Reading a nanobody interface on a BFN domain-containing protein, one mutation at a time

The target is a BFN domain-containing protein from the Asgard group, and the binder is a nanobody. Residues are numbered sequentially along each chain as shown.

Target sequence: MKPLLDYDFEVGPVVIDKEGATSAIILHLTPGEPVVFPAEFVADIGEKAGLVVMHHKDRVVKIFPVANEDIYLLRIEISDLSRNFLKQLNFAFNDAKLSDIIFTTGVCLRGERCYYECYFIPDQLVVTLNELEDSLKKIPGVSRVVLKKVS
Starting nanobody: QVQLVESGGGSVQAGGSLRLSCAASGNTSILKEMGWFRQGPGKEREGVASIIIGSGRTYYTDSVKGRFTISQDNAKNTIYLQMNSLKPEDTAMYFCAGSDLPLGPFFLARLFDYWGRGTQVTVSS

Computed backbone of the complex, before any changes:
């Protein structure tokens, strides 16, 4: 699970000129109405846009700041999860130069049906999205591939 | 040839903390992912946490999220498992494992090639 603010990445010196390490507010969520964050929360992020991901399993919403809004979801439904499948998946990603991944996850429902999902920016691909989708569909153990732009 | 040696197991009371270490030696450059698994009496070995060597991306099973933290010290070819807020159900033999493939969110025992001997963790109520 990739954190919204990427607490796992190493960065240069952190300058703390606030009283604490965190800030918090309580927002009331009303379906269909916008959720408005304080301006200082957004300003400190430094990006004008964010990928918003609802983690259904955890019931958590995460926001990943992004400079590039051309983001796609890749979902692979896996009928036979094996080392050979994973070797071929890694090869397909490397061959296509699919490397700019914002977030990835996977789940196996009772060990029977597994899903791999990633959100990525396609700028570094050396193949078309259709070619990527077609190559992934050919991997033994894949039952379905969904590739679509996040809107 | 890769060898994995765990340490840091022991007995603690519920609510306590332990830190496990796993040192890798031998041809460690082939390792693309390392992780922690556990096996309770009469149960199958289950994934606890894993880390991708290189990117540092981590994965956790749900029952330990917020309580356990996996980390790495690449200079020492060592991974750690910081276990906080321990519960009796965390009692198990804990194993370090390694893979020459990135497995990502699919850190399942049957997909790992290299195994340590295990270290016992016992949490009393």
């Amino acid at each position: 699970m990739k954190p919204l603010l990427d607490y796992d990445f190493e960065v240069g010196p952190v300058v703390i000129d606030k009283e604490g390490a965190t800030s918090a507010i309580i927002l009331h969520l009303t379906p269909g109405e916008p959720v408005v964050f304080p301006a200082e929360f957004v300003a400190d992020i430094g990006e004008k846009a964010g990928l918003v991901v609802m983690h259904h399993k955890d019931r958590v919403v995460k926001i990943f700041p992004v400079a590039n809004e051309d983001i796609y979801l890749l979902r692979i439904e896996i009928s036979d999860l094996s080392r050979n499948f994973l070797k071929q998946l890694n090869f397909a990603f490397n061959d296509a130069k699919l490397s700019d991944i914002i977030f990835t996850t996977g789940v196996c429902l009772r060990g029977e049906r597994c899903y791999y999902e990633c959100y990525f920016i396609p700028d570094q691909l050396v193949v078309t999205l259709n070619e990527l989708e077609d190559s992934l569909k050919k991997i033994p153990g894949v039952s379905r591939v969904v590739l679509k732009k996040v809107s | 040839q890769v060898q994995l040696v765990e340490s840091g197991g022991g007995s603690v009371q519920a609510g306590g903390s332990l830190r496990l270490s796993c040192a890798a030696s031998g041809n460690t450059s082939i390792l693309k992912e390392m992780g922690w698994f556990r096996q309770g009496p009469g149960k199958e070995r289950e994934g606890v946490a894993s880390i991708i060597i290189g990117s540092g991306r981590t994965y956790y099973t749900d029952s330990v999220k917020g309580r356990f933290t996996i980390s790495q010290d690449n200079a020492k070819n060592t991974i750690y498992l910081q276990m906080n807020s321990l519960k009796p159900e965390d009692t198990a033999m804990y194993f370090c494992a390694g893979s020459d493939l990135p497995l990502g969110p699919f850190f399942l025992a049957r997909l790992f090639d290299y195994w340590g001997r295990g270290t016992q963790v016992t949490v009393s109520s």

The structures and the binding outcomes below are all computed predictions, with no laboratory measurement behind them.

1. What happens when asparagine replaces Ser99 and lysine replaces Arg110, both in CDR3? This candidate is predicted to bind worse than the starting design, which stays as the baseline. In the baseline, Ser99 only grazes the target's Arg83, while the Arg110 side chain hydrogen-bonds to the backbone of the target's Leu81. The model can't place either new residue with confidence, so the contacts don't show which mutation matters more.

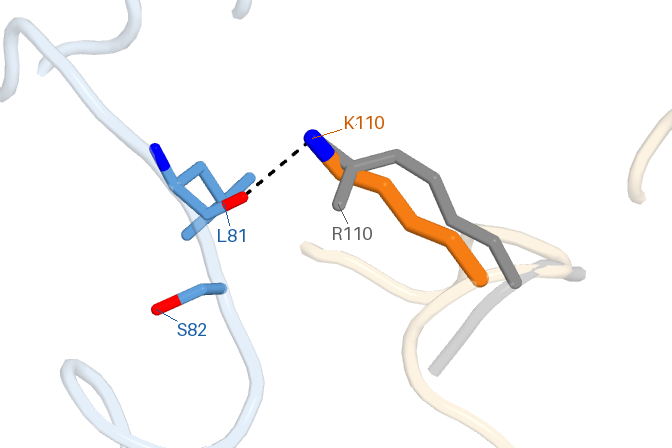
Lysine in place of Arg110, with the old side chain in gray, the new one in orange and the target's Leu81 and Ser82 in blue. Dashes in these pictures mark polar contacts in a single prediction; some don't hold up in repeat predictions, and the text doesn't count them.

2. Does glutamine in place of Glu33, in CDR1, change anything? It does: the candidate is predicted to bind better, and Gln33 joins the baseline. Neither the glutamate nor the glutamine has a lasting contact with the target. The swap removes a negative charge, but the contacts don't explain why that should help. The one visible difference is elsewhere, where the binder's Leu103 now rests against the target's Leu86.

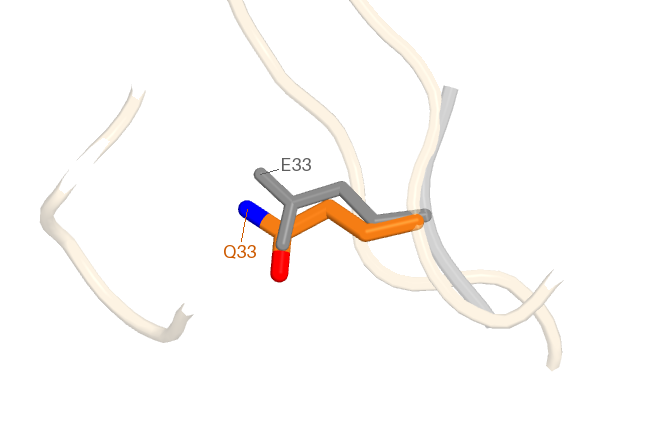
Glutamine in place of Glu33; no target residue is close enough to be drawn.

3. How does leucine in place of Asp113, late in CDR3, compare with the baseline? It outperforms it in silico, and Leu113 is carried forward. Asp113 forms a salt bridge with the target's Arg83; Leu113 gives that up and lies against the same arginine instead. The binder's Asp100 also pairs with Arg83, so a likely reason is that the second acid was partly redundant, leaving room for a nonpolar contact to add more.

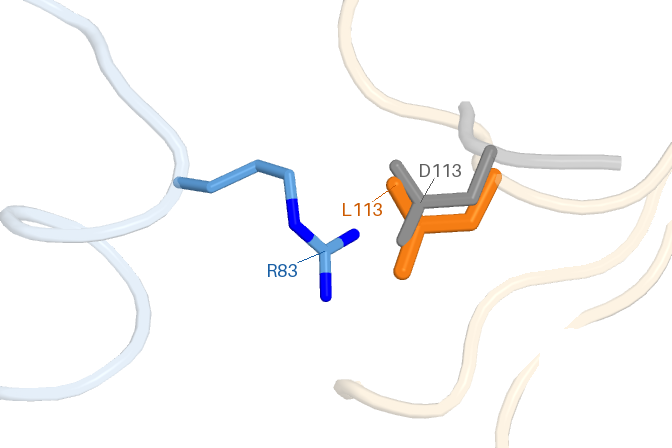
Leucine in place of Asp113, beside the target's Arg83.

4. What if glutamate returns in place of Gln33 and aspartate in place of Leu113, while isoleucine replaces Arg57 in CDR2 and lysine replaces Arg110? The candidate is predicted to bind far more weakly, and the baseline stands. Asp113 regains its salt bridge with Arg83, and Lys110 keeps the hydrogen bond to Leu81's backbone. Ile57 loses Arg57's light contacts with the target's Ile101, Ile102, Phe103 and Thr104, and Leu103 loses its contact with Leu86. Two of these mutations undo earlier gains, which probably accounts for part of the drop, but the four can't be separated here.

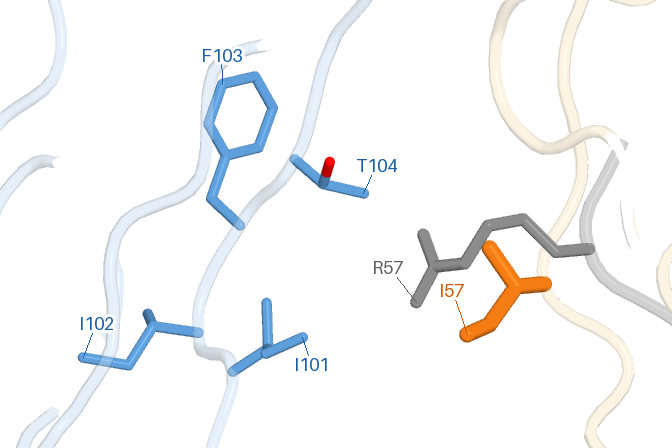
Isoleucine in place of Arg57, near the target's Ile101, Ile102, Phe103 and Thr104.

5. Can threonine stand in for Leu101 in CDR3? This single mutation is predicted to diminish binding greatly, so Leu101 stays. The leucine lies against the target's Arg83, Leu86 and Lys87, while the model finds no dependable position for the threonine. Threonine is smaller and more polar, so it probably offers too little nonpolar surface to replace those contacts.

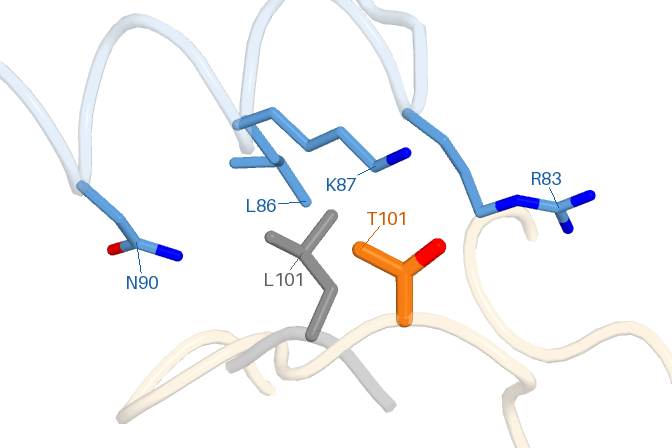
Threonine in place of Leu101, with the target's Arg83, Leu86, Lys87 and Asn90.

6. What do lysine in place of Ser99 and threonine in place of Leu111 do together in CDR3? The pair is a far poorer predicted binder, and neither mutation is kept. In the baseline, Ser99 hydrogen-bonds to the target's Arg83. Leu111 sits against Ser82 and Leu86, and its backbone hydrogen-bonds to Arg83. Neither replacement is placed with confidence. Lysine would bring a positive charge towards an arginine, which may contribute, but the shares of the two mutations remain unknown.

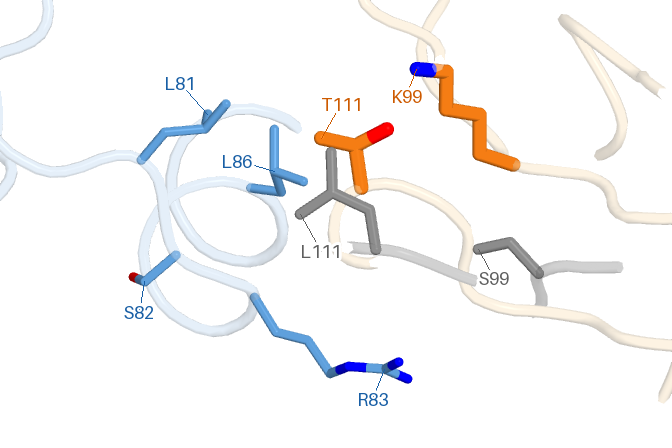
Threonine in place of Leu111 and lysine in place of Ser99, with the target's Leu81, Ser82, Arg83 and Leu86.

7. Would histidine, another aromatic residue, serve in place of Phe106 in CDR3? The candidate is predicted to bind far worse, and the phenylalanine remains. Phe106 reaches the target's Ile78, Leu81, Gly106, Cys108, Tyr115 and Tyr116, the broadest set of contacts in the binder. The histidine has no reliable modelled position. It is aromatic too, but more polar, which probably suits these mostly nonpolar surroundings poorly.

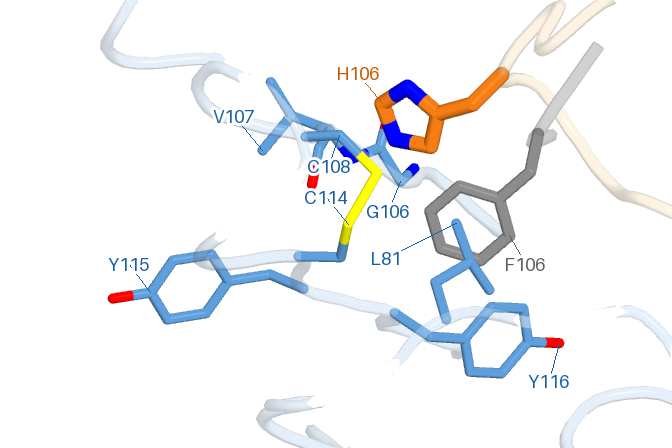
Histidine in place of Phe106, laid onto the earlier design's pose, with the target's Leu81, Gly106, Val107, Cys108, Cys114, Tyr115 and Tyr116.

8. What follows from four CDR3 mutations at once: threonine in place of Ser99, tyrosine in place of Leu101, and glycine in place of both Arg110 and Leu113? The result greatly underperforms the baseline in silico, and nothing is carried forward. At stake are the hydrogen bond from Ser99 to Arg83, Leu101's contacts with Arg83, Leu86 and Lys87, Arg110's hydrogen bond to Leu81's backbone, and Leu113's contact with Arg83. None of the new residues is confidently placed. Glycine has no side chain to replace those of Arg110 or Leu113, a plausible part of the loss, though not a proven one.

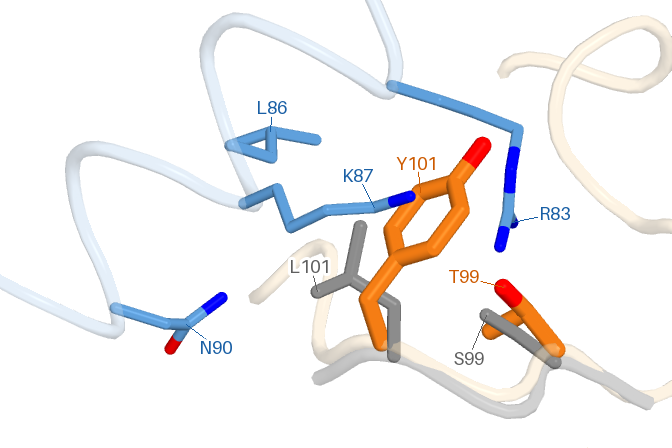
Tyrosine in place of Leu101 and threonine in place of Ser99, laid onto the earlier design's pose, with the target's Arg83, Leu86, Lys87 and Asn90.

9. Does a larger nonpolar residue, phenylalanine in place of Leu111, work in CDR3? It is predicted to bind far more weakly, and Leu111 is retained. The leucine touches the target's Ser82 and Leu86 while its backbone hydrogen-bonds to Arg83; the phenylalanine can't be placed reliably. Since phenylalanine is also nonpolar, its greater bulk is the likelier problem.

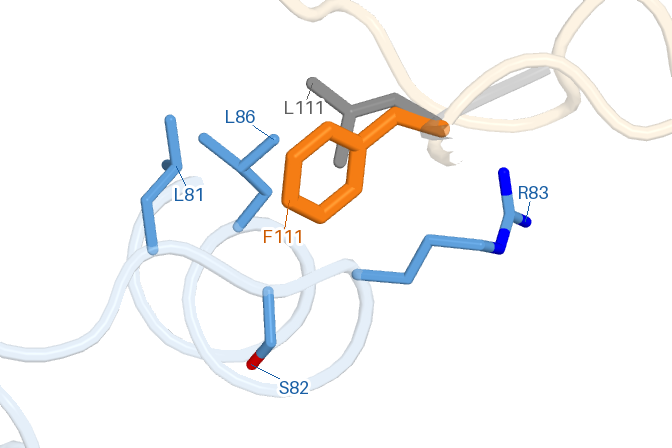
Phenylalanine in place of Leu111, laid onto the earlier design's pose, with the target's Leu81, Ser82, Arg83 and Leu86.

10. How does the baseline respond to isoleucine in place of Phe107 and lysine in place of Arg110, both in CDR3? The pair is predicted to boost binding, and both mutations join the baseline. Position 107 has no lasting target contact before or after. Lys110 preserves the hydrogen bond to Leu81's backbone, as its long, positively charged side chain plausibly allows. Phe106 also gains a contact with the target's Leu86. Which mutation brings the benefit is not resolved.

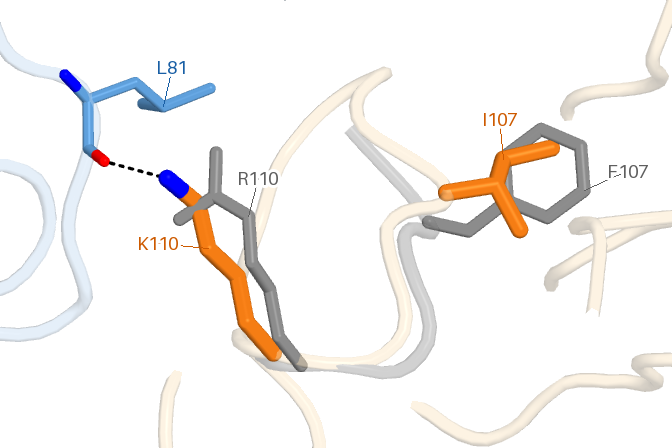
Lysine in place of Arg110 and isoleucine in place of Phe107, with the target's Leu81.

11. Does serine in place of Gly54, in CDR2, matter? Predicted binding is about the same, so the baseline keeps its glycine. Neither residue makes a lasting contact with the target, which fits the flat outcome.

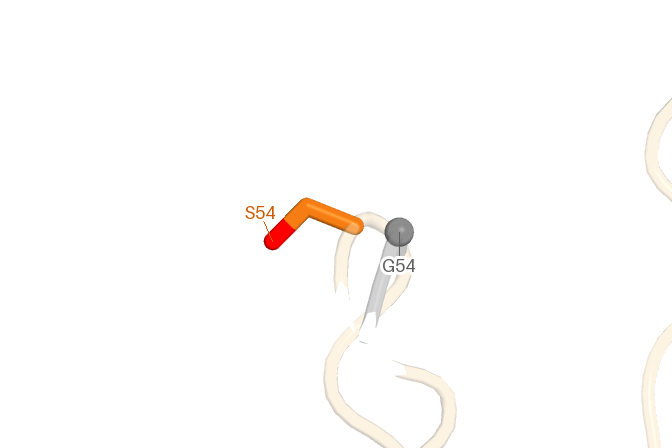
Serine in place of Gly54; no target residue is close enough to be drawn.

12. And glutamate in place of Ala109, in CDR3? Again there is essentially no predicted change, and the alanine stays. Although the mutation adds a negative charge, position 109 has no steady contact with the target either way, so the charge probably has little to act on.

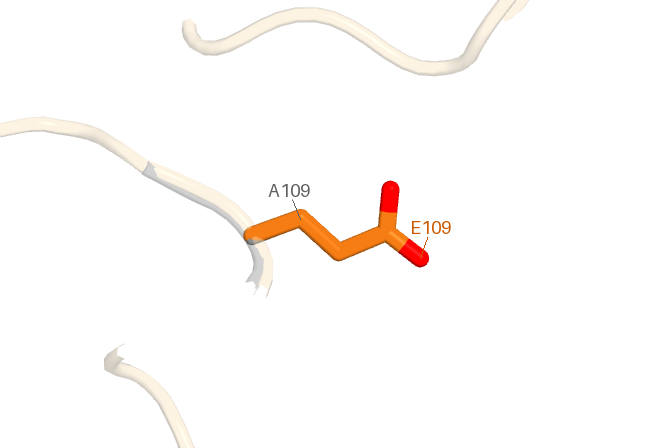
Glutamate in place of Ala109; no target residue is close enough to be drawn.

13. Does phenylalanine in place of Leu111 fare differently now that the baseline carries Ile107 and Lys110? No: it is again predicted to bind far worse, and the leucine stays. Leu111 now touches Ser82, Arg83 and Leu86 on the target, with its backbone hydrogen bond to Arg83 intact. The phenylalanine again lacks a trustworthy position, consistent with a site that has little room for extra bulk.

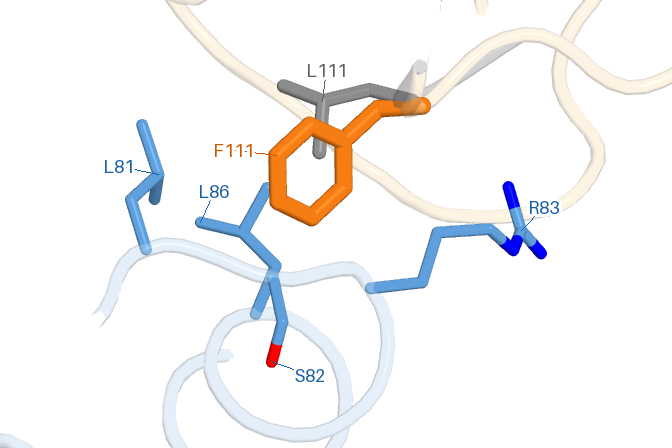
Phenylalanine in place of Leu111, laid onto the earlier design's pose, with the target's Leu81, Ser82, Arg83 and Leu86.

14. What do four scattered mutations do together: glycine in place of Ser29 in CDR1, aspartate in place of Arg57 and phenylalanine in place of Tyr59 in CDR2, and asparagine in place of Pro102 in CDR3? The candidate is predicted to bind better, and all four are carried forward. Position 29 has no lasting contact either way. Asp57 gives up Arg57's contact with the target's Phe103, and Phe59 touches Thr104 more lightly than Tyr59 did. Asn102 keeps the backbone hydrogen bond to Asn90 but loses the side-chain contact there, while Pro105 gains one with Thr104. This mix of losses and gains doesn't clearly explain the improvement, and no single mutation can claim it.

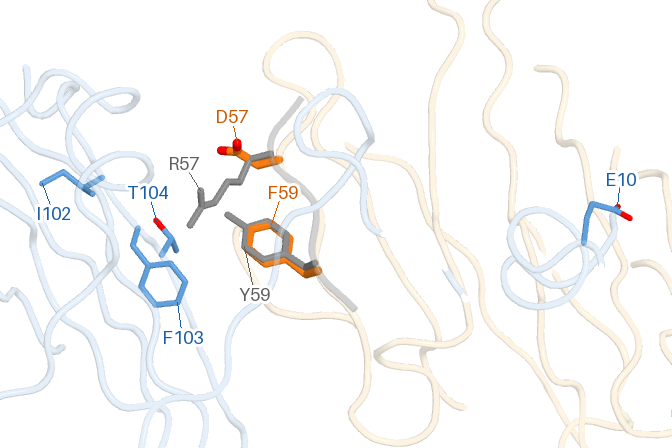
Aspartate in place of Arg57 and phenylalanine in place of Tyr59, with the target's Glu10, Ile102, Phe103 and Thr104.

15. Can CDR3 take asparagine in place of Asp100, methionine in place of Phe106, isoleucine in place of Leu108 and aspartate in place of Leu111? The candidate is predicted to bind far more weakly, and the baseline is unchanged. It puts at risk Asp100's salt bridge with Arg83, Phe106's wide nonpolar contacts, Leu108's slight ones with Leu81 and Cys108, and Leu111's hold on Ser82, Arg83 and Leu86. No replacement is confidently placed. Asparagine lacks the charge for a salt bridge, which may be one factor among several.

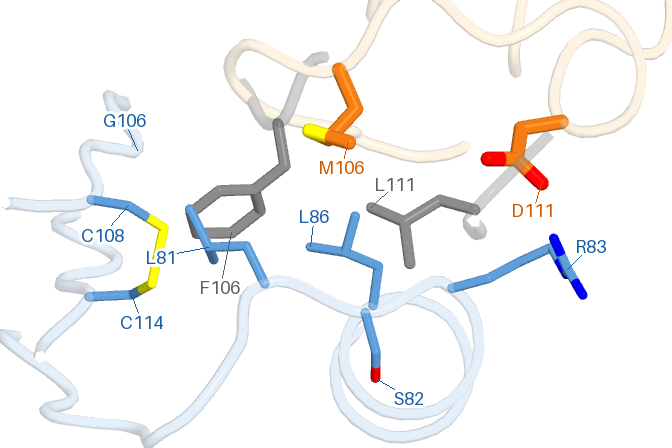
Methionine in place of Phe106 and aspartate in place of Leu111, with the target's Leu81, Ser82, Arg83, Leu86, Gly106, Cys108 and Cys114.

16. What about alanine in place of Ser99, glutamate in place of Leu101, threonine in place of Phe106 and phenylalanine in place of Leu111? This CDR3 combination is a far poorer predicted binder, and none of it is kept. The baseline residues supply a hydrogen bond to Arg83 from Ser99, contacts with Arg83 and Lys87 from Leu101, and the broad nonpolar contacts of Phe106 and Leu111. The model places none of the substitutes reliably. Phenylalanine at 111 also fails alone, so it probably contributes, but the rest can't be apportioned.

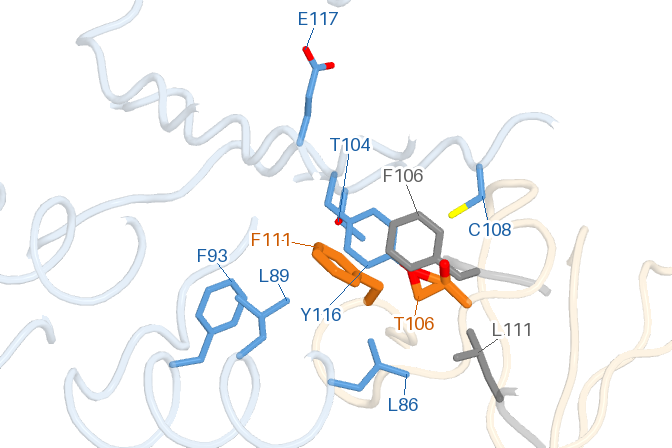
Threonine in place of Phe106 and phenylalanine in place of Leu111, with the target's Leu86, Leu89, Phe93, Thr104, Cys108, Tyr116 and Glu117.

The best design is the candidate from the fourteenth trial, predicted to bind far better than the starting nanobody.

Final nanobody: QVQLVESGGGSVQAGGSLRLSCAASGNTGILKQMGWFRQGPGKEREGVASIIIGSGDTFYTDSVKGRFTISQDNAKNTIYLQMNSLKPEDTAMYFCAGSDLNLGPFILAKLFLYWGRGTQVTVSS

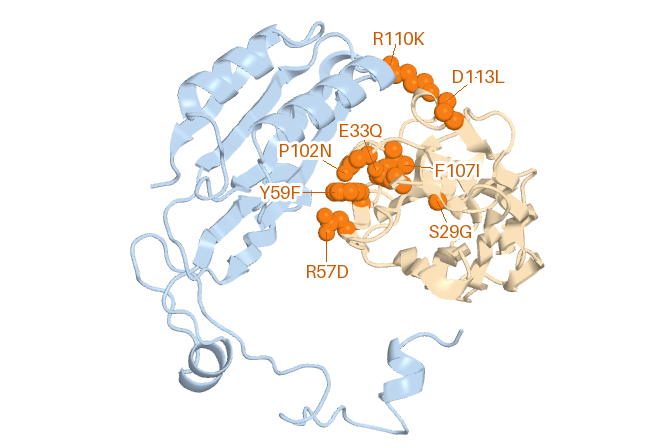
The whole final complex, with the target in pale blue, the binder in pale orange and the side chains that differ from the start as orange spheres.

What does this target want from a binder? The predictions favor a CDR3 that combines nonpolar side chains with a few well-placed polar contacts. Position 106 wants phenylalanine: histidine fails alone, and methionine and threonine appear only in losing groups. Position 111 wants leucine, since phenylalanine fails alone twice, while threonine and aspartate lose in company. Position 101 also favors leucine; threonine fails alone, and tyrosine and glutamate lose within groups.

Around the target's Arg83, the predictions favor one acid, Asp100, with leucine rather than a second acid at 113. Ser99 adds a hydrogen bond there, and every group that replaces it loses, though it is never tested alone. At 110, a long, positively charged side chain keeps the bond to Leu81's backbone: lysine belongs to both a winning pair and losing groups, so it seems tolerated rather than proven helpful.

Away from these contacts, glutamine is favored over glutamate at 33 for reasons the contacts don't show, and positions 54 and 109 seem indifferent to the changes tried. The main things to avoid are polar or undersized replacements at 101 and 106, and extra bulk at 111.